Side-chain replacements in a nanobody directed at a MarR family regulator

The target is a MarR family transcriptional regulator from Fannyhessea vaginae, possibly just one domain of it. Every structure and binding outcome described here comes from computation, with no measurement behind it.

Target sequence: MCLVHVVRYVFEWEFVMADQDERESLLDAWISLTTIINNDRLVSVLPYNEAVVCRILLQHVDEDITATELCKIMNMQKSQMNHTLAAMEHKKLIIRKRCTSDKRCIFIRLNEAEMDVYNRQHAQVMHIVENLIATLGEEQTKQVIKLLRVLADTADKELGNHKD

Starting nanobody: QVQLQESGGGLVQPGGSLRLSCAASGSLLSAFKGGWYRQTPGNQRELVATISTYGLTKYADSLKGRFTISRENAENTVYLQMNSLKPEDTAIYYCKYSTLNYYNRVIDYWGQGTQVTVSS

Structure prediction before any mutation:
């Protein structure tokens, strides 16, 4: 290894250290958030994926939604989604409805009569969220929401967009 | 209080294009779905397109391919790109945002509307 390469690496390291320090700090913050507040620790009444499916269906109660669309929204493989939906159907959280125009198309509907399980899970999550809001204050909470949405949109674009 | 600000309407010739935008003010940052509807005099308001926070889009069948809905989640703004406009697209266009309240009930918020006129 020649002296020119060593000097060049040291010099590039100093410029990269300023920029790299911010990159490493962002990465560490991301890892810390997702590791400490992991999905299994956030939920206790329903598995995380089932709770998220319930929330998505609640937001789309006036629309027909397919398992394929849920896979796209949640970035899940079809086999994993089918397993999740089977478990939810066993718990009576969802209902399958056959499309009238296409017998091979099946819509997933929320079973609104059996929402007590989701509501209990949601209340537990809201208790955590309320404590976070209390720590941050109202104005910082608004800024965090905006920044998280920017990060999510940017990451989605950089990770190569979902195949449509 | 929540206010929705529509813009981008106006007069355009057949075959032309317009881009509508709808920006929410106040605390409507938690809206999970935005959309565009349109209405001609004497008729019911009809769906044009919706988009969820997750990017799931729905379109009225007759408009698919000519209109494109998109959103900028960071600014809570929904856009409608309208291409190949026809005289029958003349209408008042309304944006709608949907939120969940504390009791997990959907609450809809409507804009005041913006006129789109396509000359025959």
């Amino acid at each position: 290894m020649c002296l020119v390469h060593v000097v060049r690496y040291v010099f590039e390291w100093e410029f990269v250290m300023a920029d790299q320090d911010e990159r490493e700090s962002l990465l560490d913050a991301w890892i810390s958030l997702t590791t400490i507040i992991n999905n299994d620790r956030l939920v206790s009444v329903l598995p995380y994926n089932e709770a998220v499916v319930c929330r998505i269906l609640l937001q789309h109660v006036d629309e027909d939604i397919t398992a394929t669309e849920l896979c796209k929204i949640m970035n899940m493989q079809k086999s994993q989604m089918n397993h999740t939906l089977a478990a939810m159907e066993h718990k009576k959280l969802i209902i399958r409805k056959r499309c009238t125009s296409d017998k091979r198309c099946i819509f997933i509907r929320l079973n609104e009569a059996e929402m007590d399980v989701y509501n209990r899970q949601h209340a537990q999550v809201m208790h955590i969220v309320e404590n976070l809001i209390a720590t941050l204050g109202e104005e910082q909470t608004k800024q965090v929401i905006k920044l998280l949405r920017v990060l999510a949109d940017t990451a989605d674009k950089e990770l190569g967009n979902h195949k449509d | 209080q929540v206010q929705l600000q529509e813009s981008g309407g106006g007069l355009v010739q057949p075959g032309g294009s317009l881009r509508l935008s709808c920006a929410a003010s106040g605390s409507l940052l938690s809206a999970f779905k935005g959309g565009w509807y349109r209405q001609t005099p004497g008729n019911q308001r009809e769906l044009v397109a919706t988009i969820s926070t997750y990017g799931l889009t729905k379109y009225a069948d007759s408009l698919k391919g000519r209109f494109t809905i998109s959103r900028e989640n960071a600014e809570n703004t929904v856009y409608l790109q309208m291409n190949s406009l026809k005289p029958e697209d003349t209408a008042i266009y309304y944006c709608k945002y949907s939120t969940l309240n504390y009791y997990n009930r959907v609450i809809d918020y409507w804009g005041q509307g913006t006129q789109v006129t396509v000359s025959s």

Numbering runs sequentially along each chain, without an antibody scheme. The starting design sits on a mostly helical surface. In CDR1, Phe32 rests on target Gln59, Lys33 forms a salt bridge with target Glu63, and the Leu29 backbone hydrogen-bonds to target Arg149. Tyr54 and Leu56 of CDR2 meet around target Ile73, while Leu100 and Asn104 of CDR3 lie against target Leu58. Framework residues reach the target's Lys146 and Asp153. Each variant is built on, and compared with, the best design so far, and replaced residues are always the binder's.

Variant 1. Leucine goes in place of Ser30, which grazes target Arg149, and asparagine in place of Leu56, which lies against target Glu69 and Ile73. The pair is predicted to be damaging, and no reliable binding mode emerges. A polar amide may cover Ile73 poorly, although either replacement could be responsible.

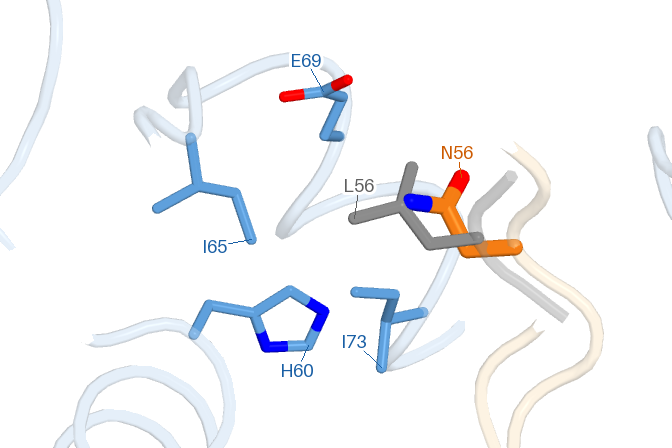
Asparagine in place of Leu56 near target His60, Ile65, Glu69 and Ile73, with the old side chain gray, the new one orange and target residues blue. Each close-up shows one of several predicted models, with close polar atoms joined by dashes; the text follows the consensus of the predictions, so the two can differ.

Variant 2. This variant has histidine in place of Phe32, which rests on target Gln59, and lysine in place of Arg105, which has no lasting contact. It comes out ahead in the prediction, and both replacements are carried forward. His32 keeps a ring against Gln59 and adds a hydrogen bond to its backbone, while Leu100 also reaches Gln59. Lys105 stays clear of the target, so the polar ring is the likelier, though unisolated, cause.

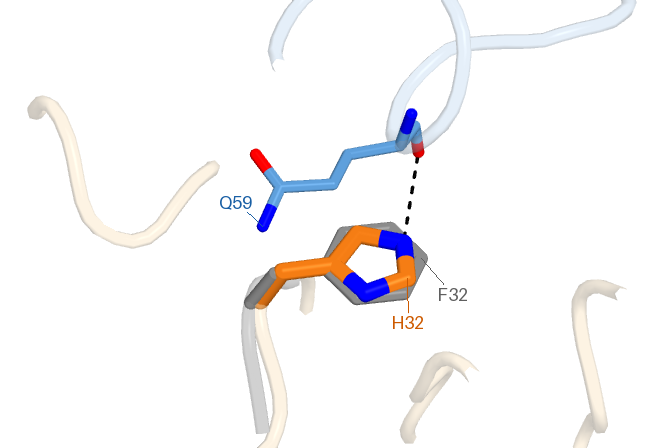
Histidine in place of Phe32, with target Gln59.

Variant 3. Leucine stands in place of His32, the partner of target Gln59, and glutamine in place of Lys58, which brushes target Glu63. The prediction puts this variant far behind, without a dependable pose. Leucine cannot form the histidine's hydrogen bond and glutamine removes a positive charge near an acid; either loss might matter.

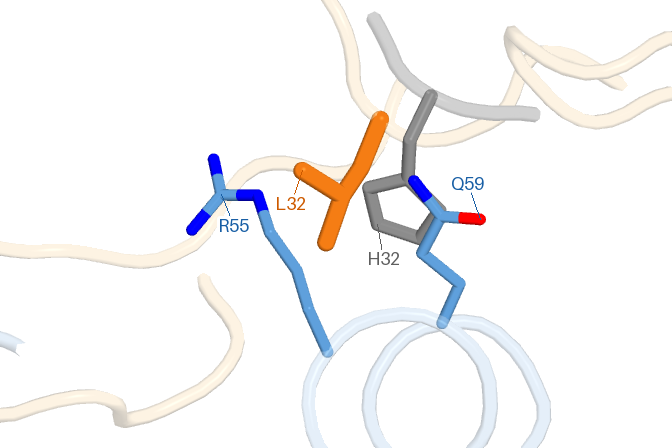
Leucine in place of His32, with target Arg55 and Gln59.

Variant 4. Isoleucine appears both in place of Ser52, which touches target His60, and in place of Leu100, which touches target Arg55, Leu58 and Gln59. The combination is predicted to be damaging. Ile52 adds contact with target Ile73, but Ile100 misses Arg55, and binder Tyr54 loses its His60 contact and its hydrogen bond to Gln59. Extra bulk at 52 may displace the tyrosine.

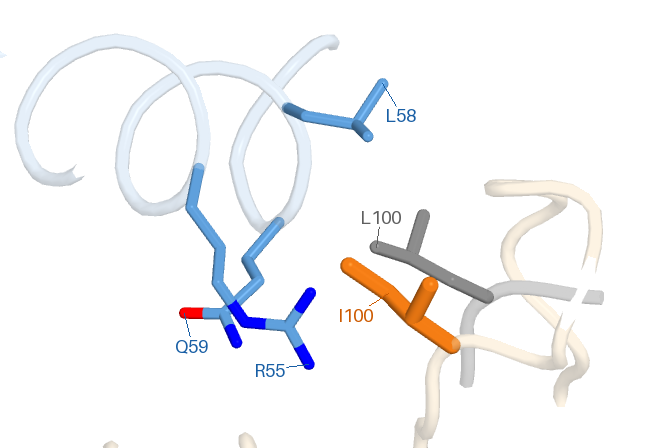
Isoleucine in place of Leu100, with target Arg55, Leu58 and Gln59.

Variant 5. The replacements are asparagine in place of Ser30, threonine in place of Ser52 and histidine in place of Lys58. The old residues graze target Arg149, rest on His60 and brush Glu63, respectively. The variant comes out behind in the prediction. Asn30 and Thr52 keep similar contacts, His58 has no lasting partner, and Tyr54 again leaves target His60. Crowding at 52 or lost charge at 58 could account for this.

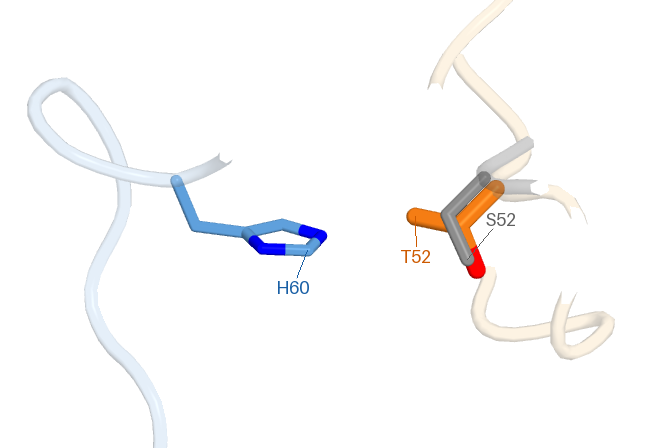
Threonine in place of Ser52, with target His60.

Variant 6. Asparagine goes in place of Tyr54, methionine in place of Leu56 and proline in place of Asn104. The tyrosine lies against target Ile56, His60 and Ile73 and hydrogen-bonds to Gln59; the leucine covers target Glu69 and Ile73; the asparagine touches target Leu58 and hydrogen-bonds to Asn119 and His122. Together the replacements are predicted to be severely damaging. The modelled placement is unreliable, and with so much disturbed no single cause can be assigned.

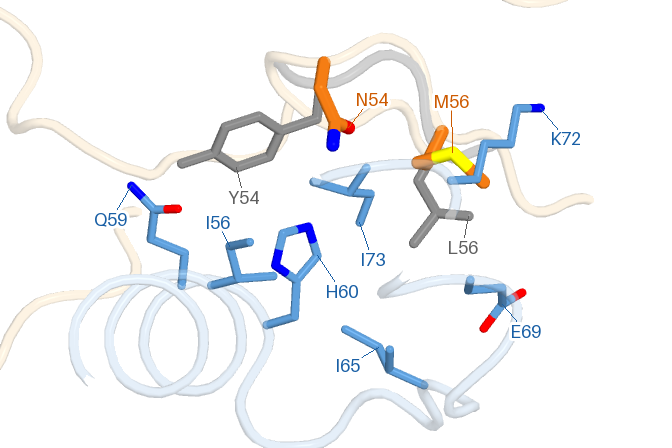
Methionine in place of Leu56 and asparagine in place of Tyr54, laid onto the earlier design's pose, with target Ile56, Gln59, His60, Ile65, Glu69, Lys72 and Ile73.

Variant 7. Here histidine is in place of Ser30, near target Arg149; aspartate in place of His32, on target Gln59; and tryptophan in place of Leu100, on target Arg55, Leu58 and Gln59. The prediction places it behind. His30 hydrogen-bonds to Arg149 and Asp32 to Gln59, but Trp100 misses Arg55, and binder Asn104 loses its bond to target Asn119 and its packing on His122. The large indole may shift CDR3.

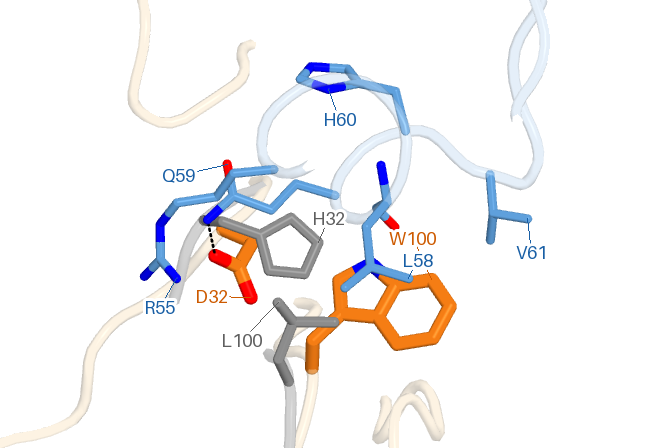
Tryptophan in place of Leu100 and aspartate in place of His32, with target Arg55, Leu58, Gln59, His60 and Val61.

Variant 8. Glutamate is tried in place of Ser52, beside target His60, with phenylalanine in place of Leu100, on target Arg55, Leu58 and Gln59. These too are predicted to be damaging. Phe100 keeps the leucine's partners, Glu52 hydrogen-bonds to His60, and contacts form with target Lys142 and Arg149. However, binder His32 and Tyr54 lose their hydrogen bonds to Gln59, and Tyr54 leaves His60, losses that seem to outweigh the gains.

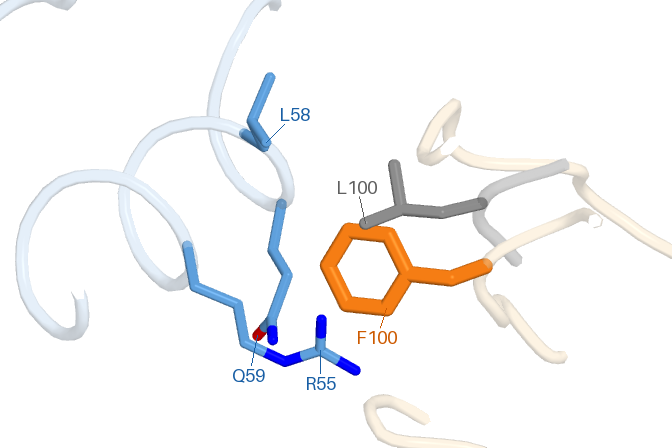
Phenylalanine in place of Leu100, with target Arg55, Leu58 and Gln59.

Variant 9. Phenylalanine returns in place of His32, on target Gln59, and arginine goes in place of Lys58, at the edge of target Glu63. The pair is predicted to be tolerated, with no net change, and is not kept. Arg58 forms salt bridges with target Glu63 and Glu69 and hydrogen-bonds to the Asp64 backbone. Phe32 lacks the bond to the Gln59 backbone, and Tyr54 leaves target His60, so gains and losses may cancel.

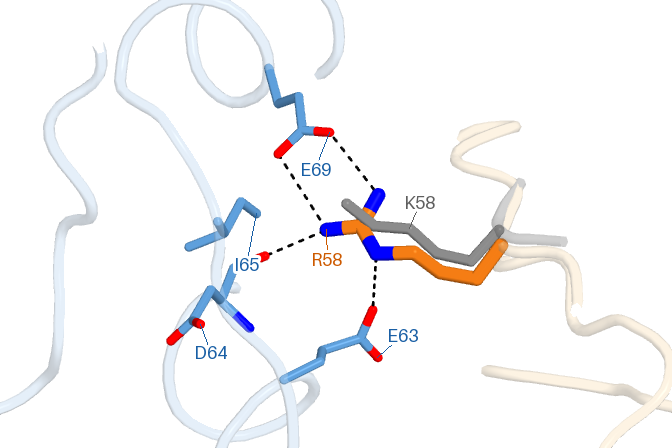
Arginine in place of Lys58, with target Glu63, Asp64, Ile65 and Glu69.

Variant 10. Valine stands in place of Ser52, on target His60, and glycine in place of Asn104, which engages target Leu58, Asn119 and His122. The variant falls far behind in the prediction. Val52 only skims His60, Gly104 only skims Leu58, and Tyr54 loses its hold on target Ile56, Gln59 and His60. Weakening CDR2 and CDR3 together probably explains the size of the loss.

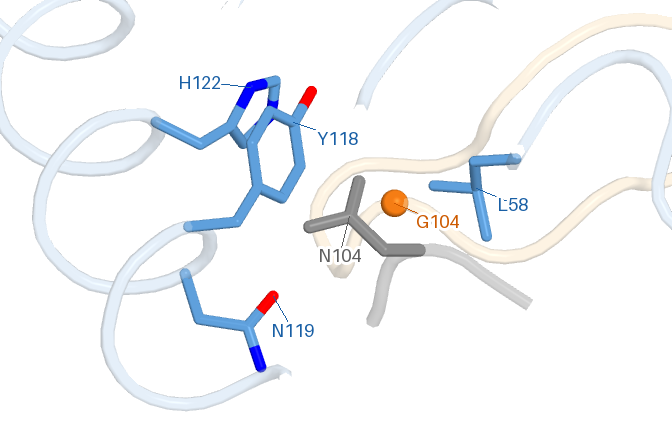
Glycine in place of Asn104, with target Leu58, Tyr118, Asn119 and His122.

Variant 11. Histidine goes in place of Ser52, phenylalanine in place of Tyr54 and tyrosine in place of Asn104. The old residues touch, in turn, target His60; Ile56, Gln59, His60 and Ile73; and Leu58, Asn119 and His122. The set is predicted to be damaging. His52 adds a hydrogen bond to target Glu63, but Phe54 keeps only the isoleucines and Tyr104 loses His122. The missing hydroxyl at 54 plausibly contributes.

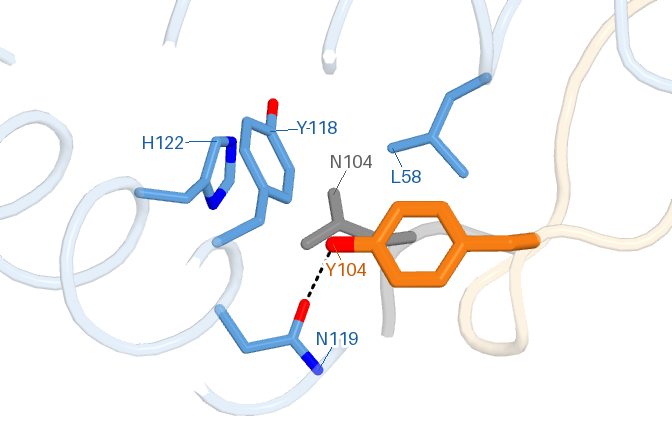
Tyrosine in place of Asn104, with target Leu58, Tyr118, Asn119 and His122.

Variant 12. This variant carries phenylalanine in place of His32, on target Gln59, and serine in place of Leu56, on target Glu69 and Ile73. It comes out far behind in the prediction and finds no trustworthy pose. Since earlier designs dock with Phe32, suspicion falls on the small, polar serine, which would leave this patch uncovered.

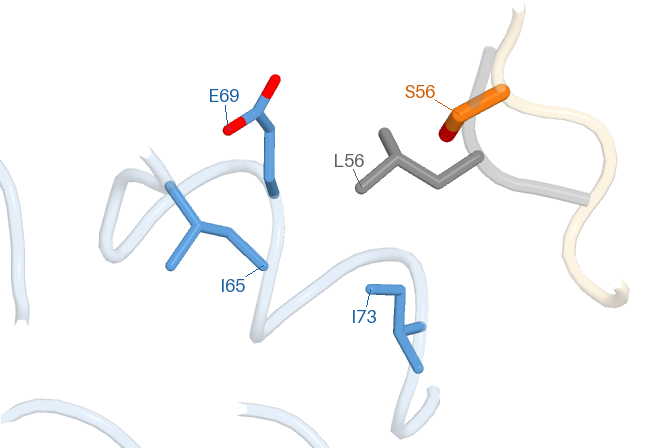
Serine in place of Leu56, with target Ile65, Glu69 and Ile73.

Variant 13. The sole replacement is arginine in place of Lys58, which brushes target Glu63. It is predicted to be advantageous and is carried forward. Arg58 again engages target Glu63, Glu69 and the Asp64 backbone, probably because its broad guanidinium group spans acids that the lysine amine does not. Variant 9 differs only in having Phe32, so the comparison also favors histidine there.

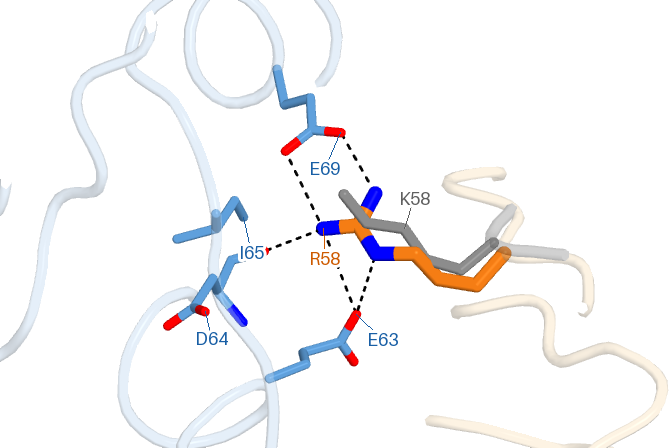
Arginine in place of Lys58, with target Glu63, Asp64, Ile65 and Glu69.

Variant 14. Glutamine alone goes in place of Ser30, which grazes target Arg149. The prediction is essentially unchanged, so the best design so far stands. Gln30 hydrogen-bonds to Arg149, but such a bond may gain little over bonding to water.

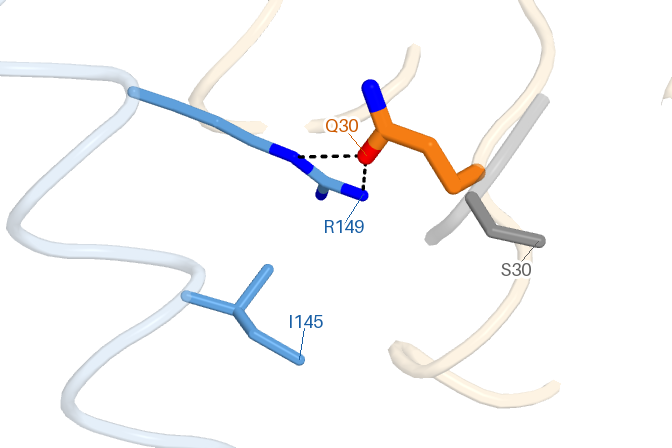
Glutamine in place of Ser30, with target Ile145 and Arg149.

Variant 15. Glutamine in place of Ser30, near target Arg149, is joined by tryptophan in place of Ala31 and isoleucine in place of Thr53, neither old residue having a lasting contact. The variant comes out ahead in the prediction, and all three are kept. Gln30 and framework Asn76 lie against Arg149, the binder's Asn73 backbone hydrogen-bonds to it, and Leu29 reaches target Ile145. Trp31 and Ile53 make no persistent contact, yet glutamine alone was neutral, so one or both may act indirectly by shaping the loops.

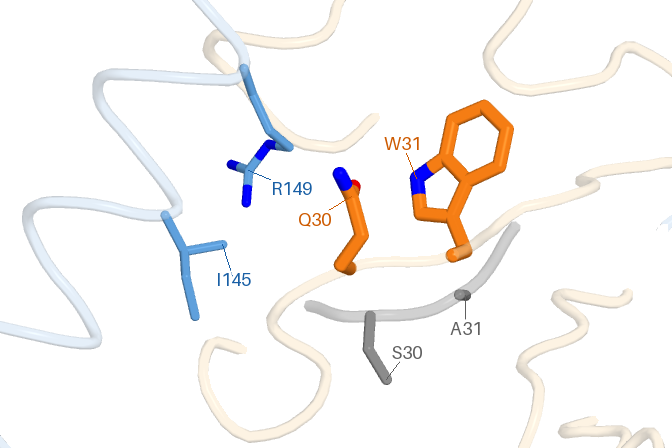
Glutamine in place of Ser30 and tryptophan in place of Ala31, with target Ile145 and Arg149.

Variant 16. Proline goes in place of Lys33, which pairs with target Glu63; isoleucine in place of Leu100, on target Arg55, Leu58 and Gln59; and alanine in place of Val106, which skims target Leu58 and Val61. The result is predicted to be severely damaging, and no credible pose remains. Proline removes a salt bridge and constrains the backbone, but its share of the loss is not isolated.

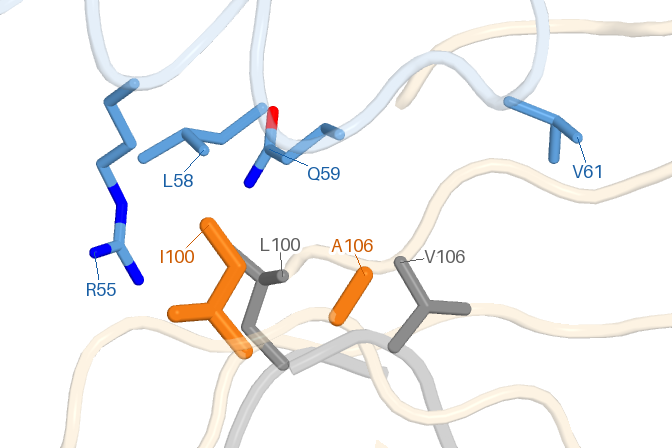
Isoleucine in place of Leu100 and alanine in place of Val106, with target Arg55, Leu58, Gln59 and Val61.

The best design overall is variant 15, carrying Gln30, Trp31, His32, Ile53, Arg58 and Lys105. It comes out far ahead of the start in the prediction, and its interface is modelled with confidence.

Final sequence: QVQLQESGGGLVQPGGSLRLSCAASGSLLQWHKGGWYRQTPGNQRELVATISIYGLTRYADSLKGRFTISRENAENTVYLQMNSLKPEDTAIYYCKYSTLNYYNKVIDYWGQGTQVTVSS

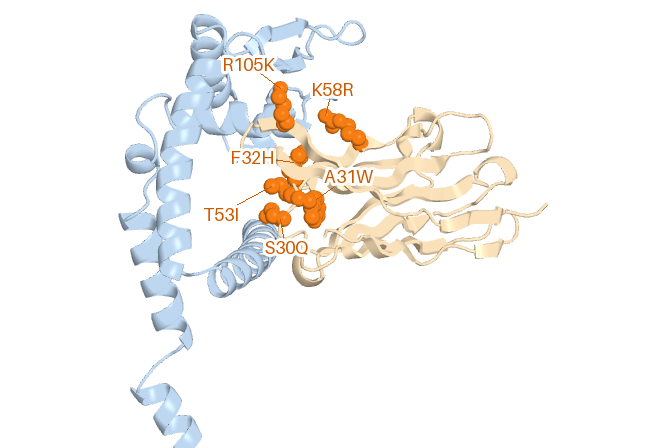
The whole final complex, with the target pale blue, the binder pale orange and side chains that differ from the start as orange spheres.

The predictions favor a binder that surrounds target Gln59 with side chains that both pack and hydrogen-bond, namely histidine at 32 and tyrosine at 54. They favor positive charge toward the target's acidic Glu63 and Glu69, from lysine at 33 and, with the clearest evidence, arginine at 58. Leucines at 56 and 100 supply nonpolar cover, asparagine at 104 bonds to target Asn119, and Leu29, Gln30 and the nearby framework close around target Arg149.

The predictions disfavor anything larger than serine at 52, polar residues at 56, isoleucine or aromatic rings at 100, and the loss of Lys33, Tyr54 or Asn104. These cautions rest on combined replacements and are therefore less certain. Across the series, a new hydrogen bond is not enough for a predicted gain, especially when the contacts around target Gln59 and His60 are lost in exchange.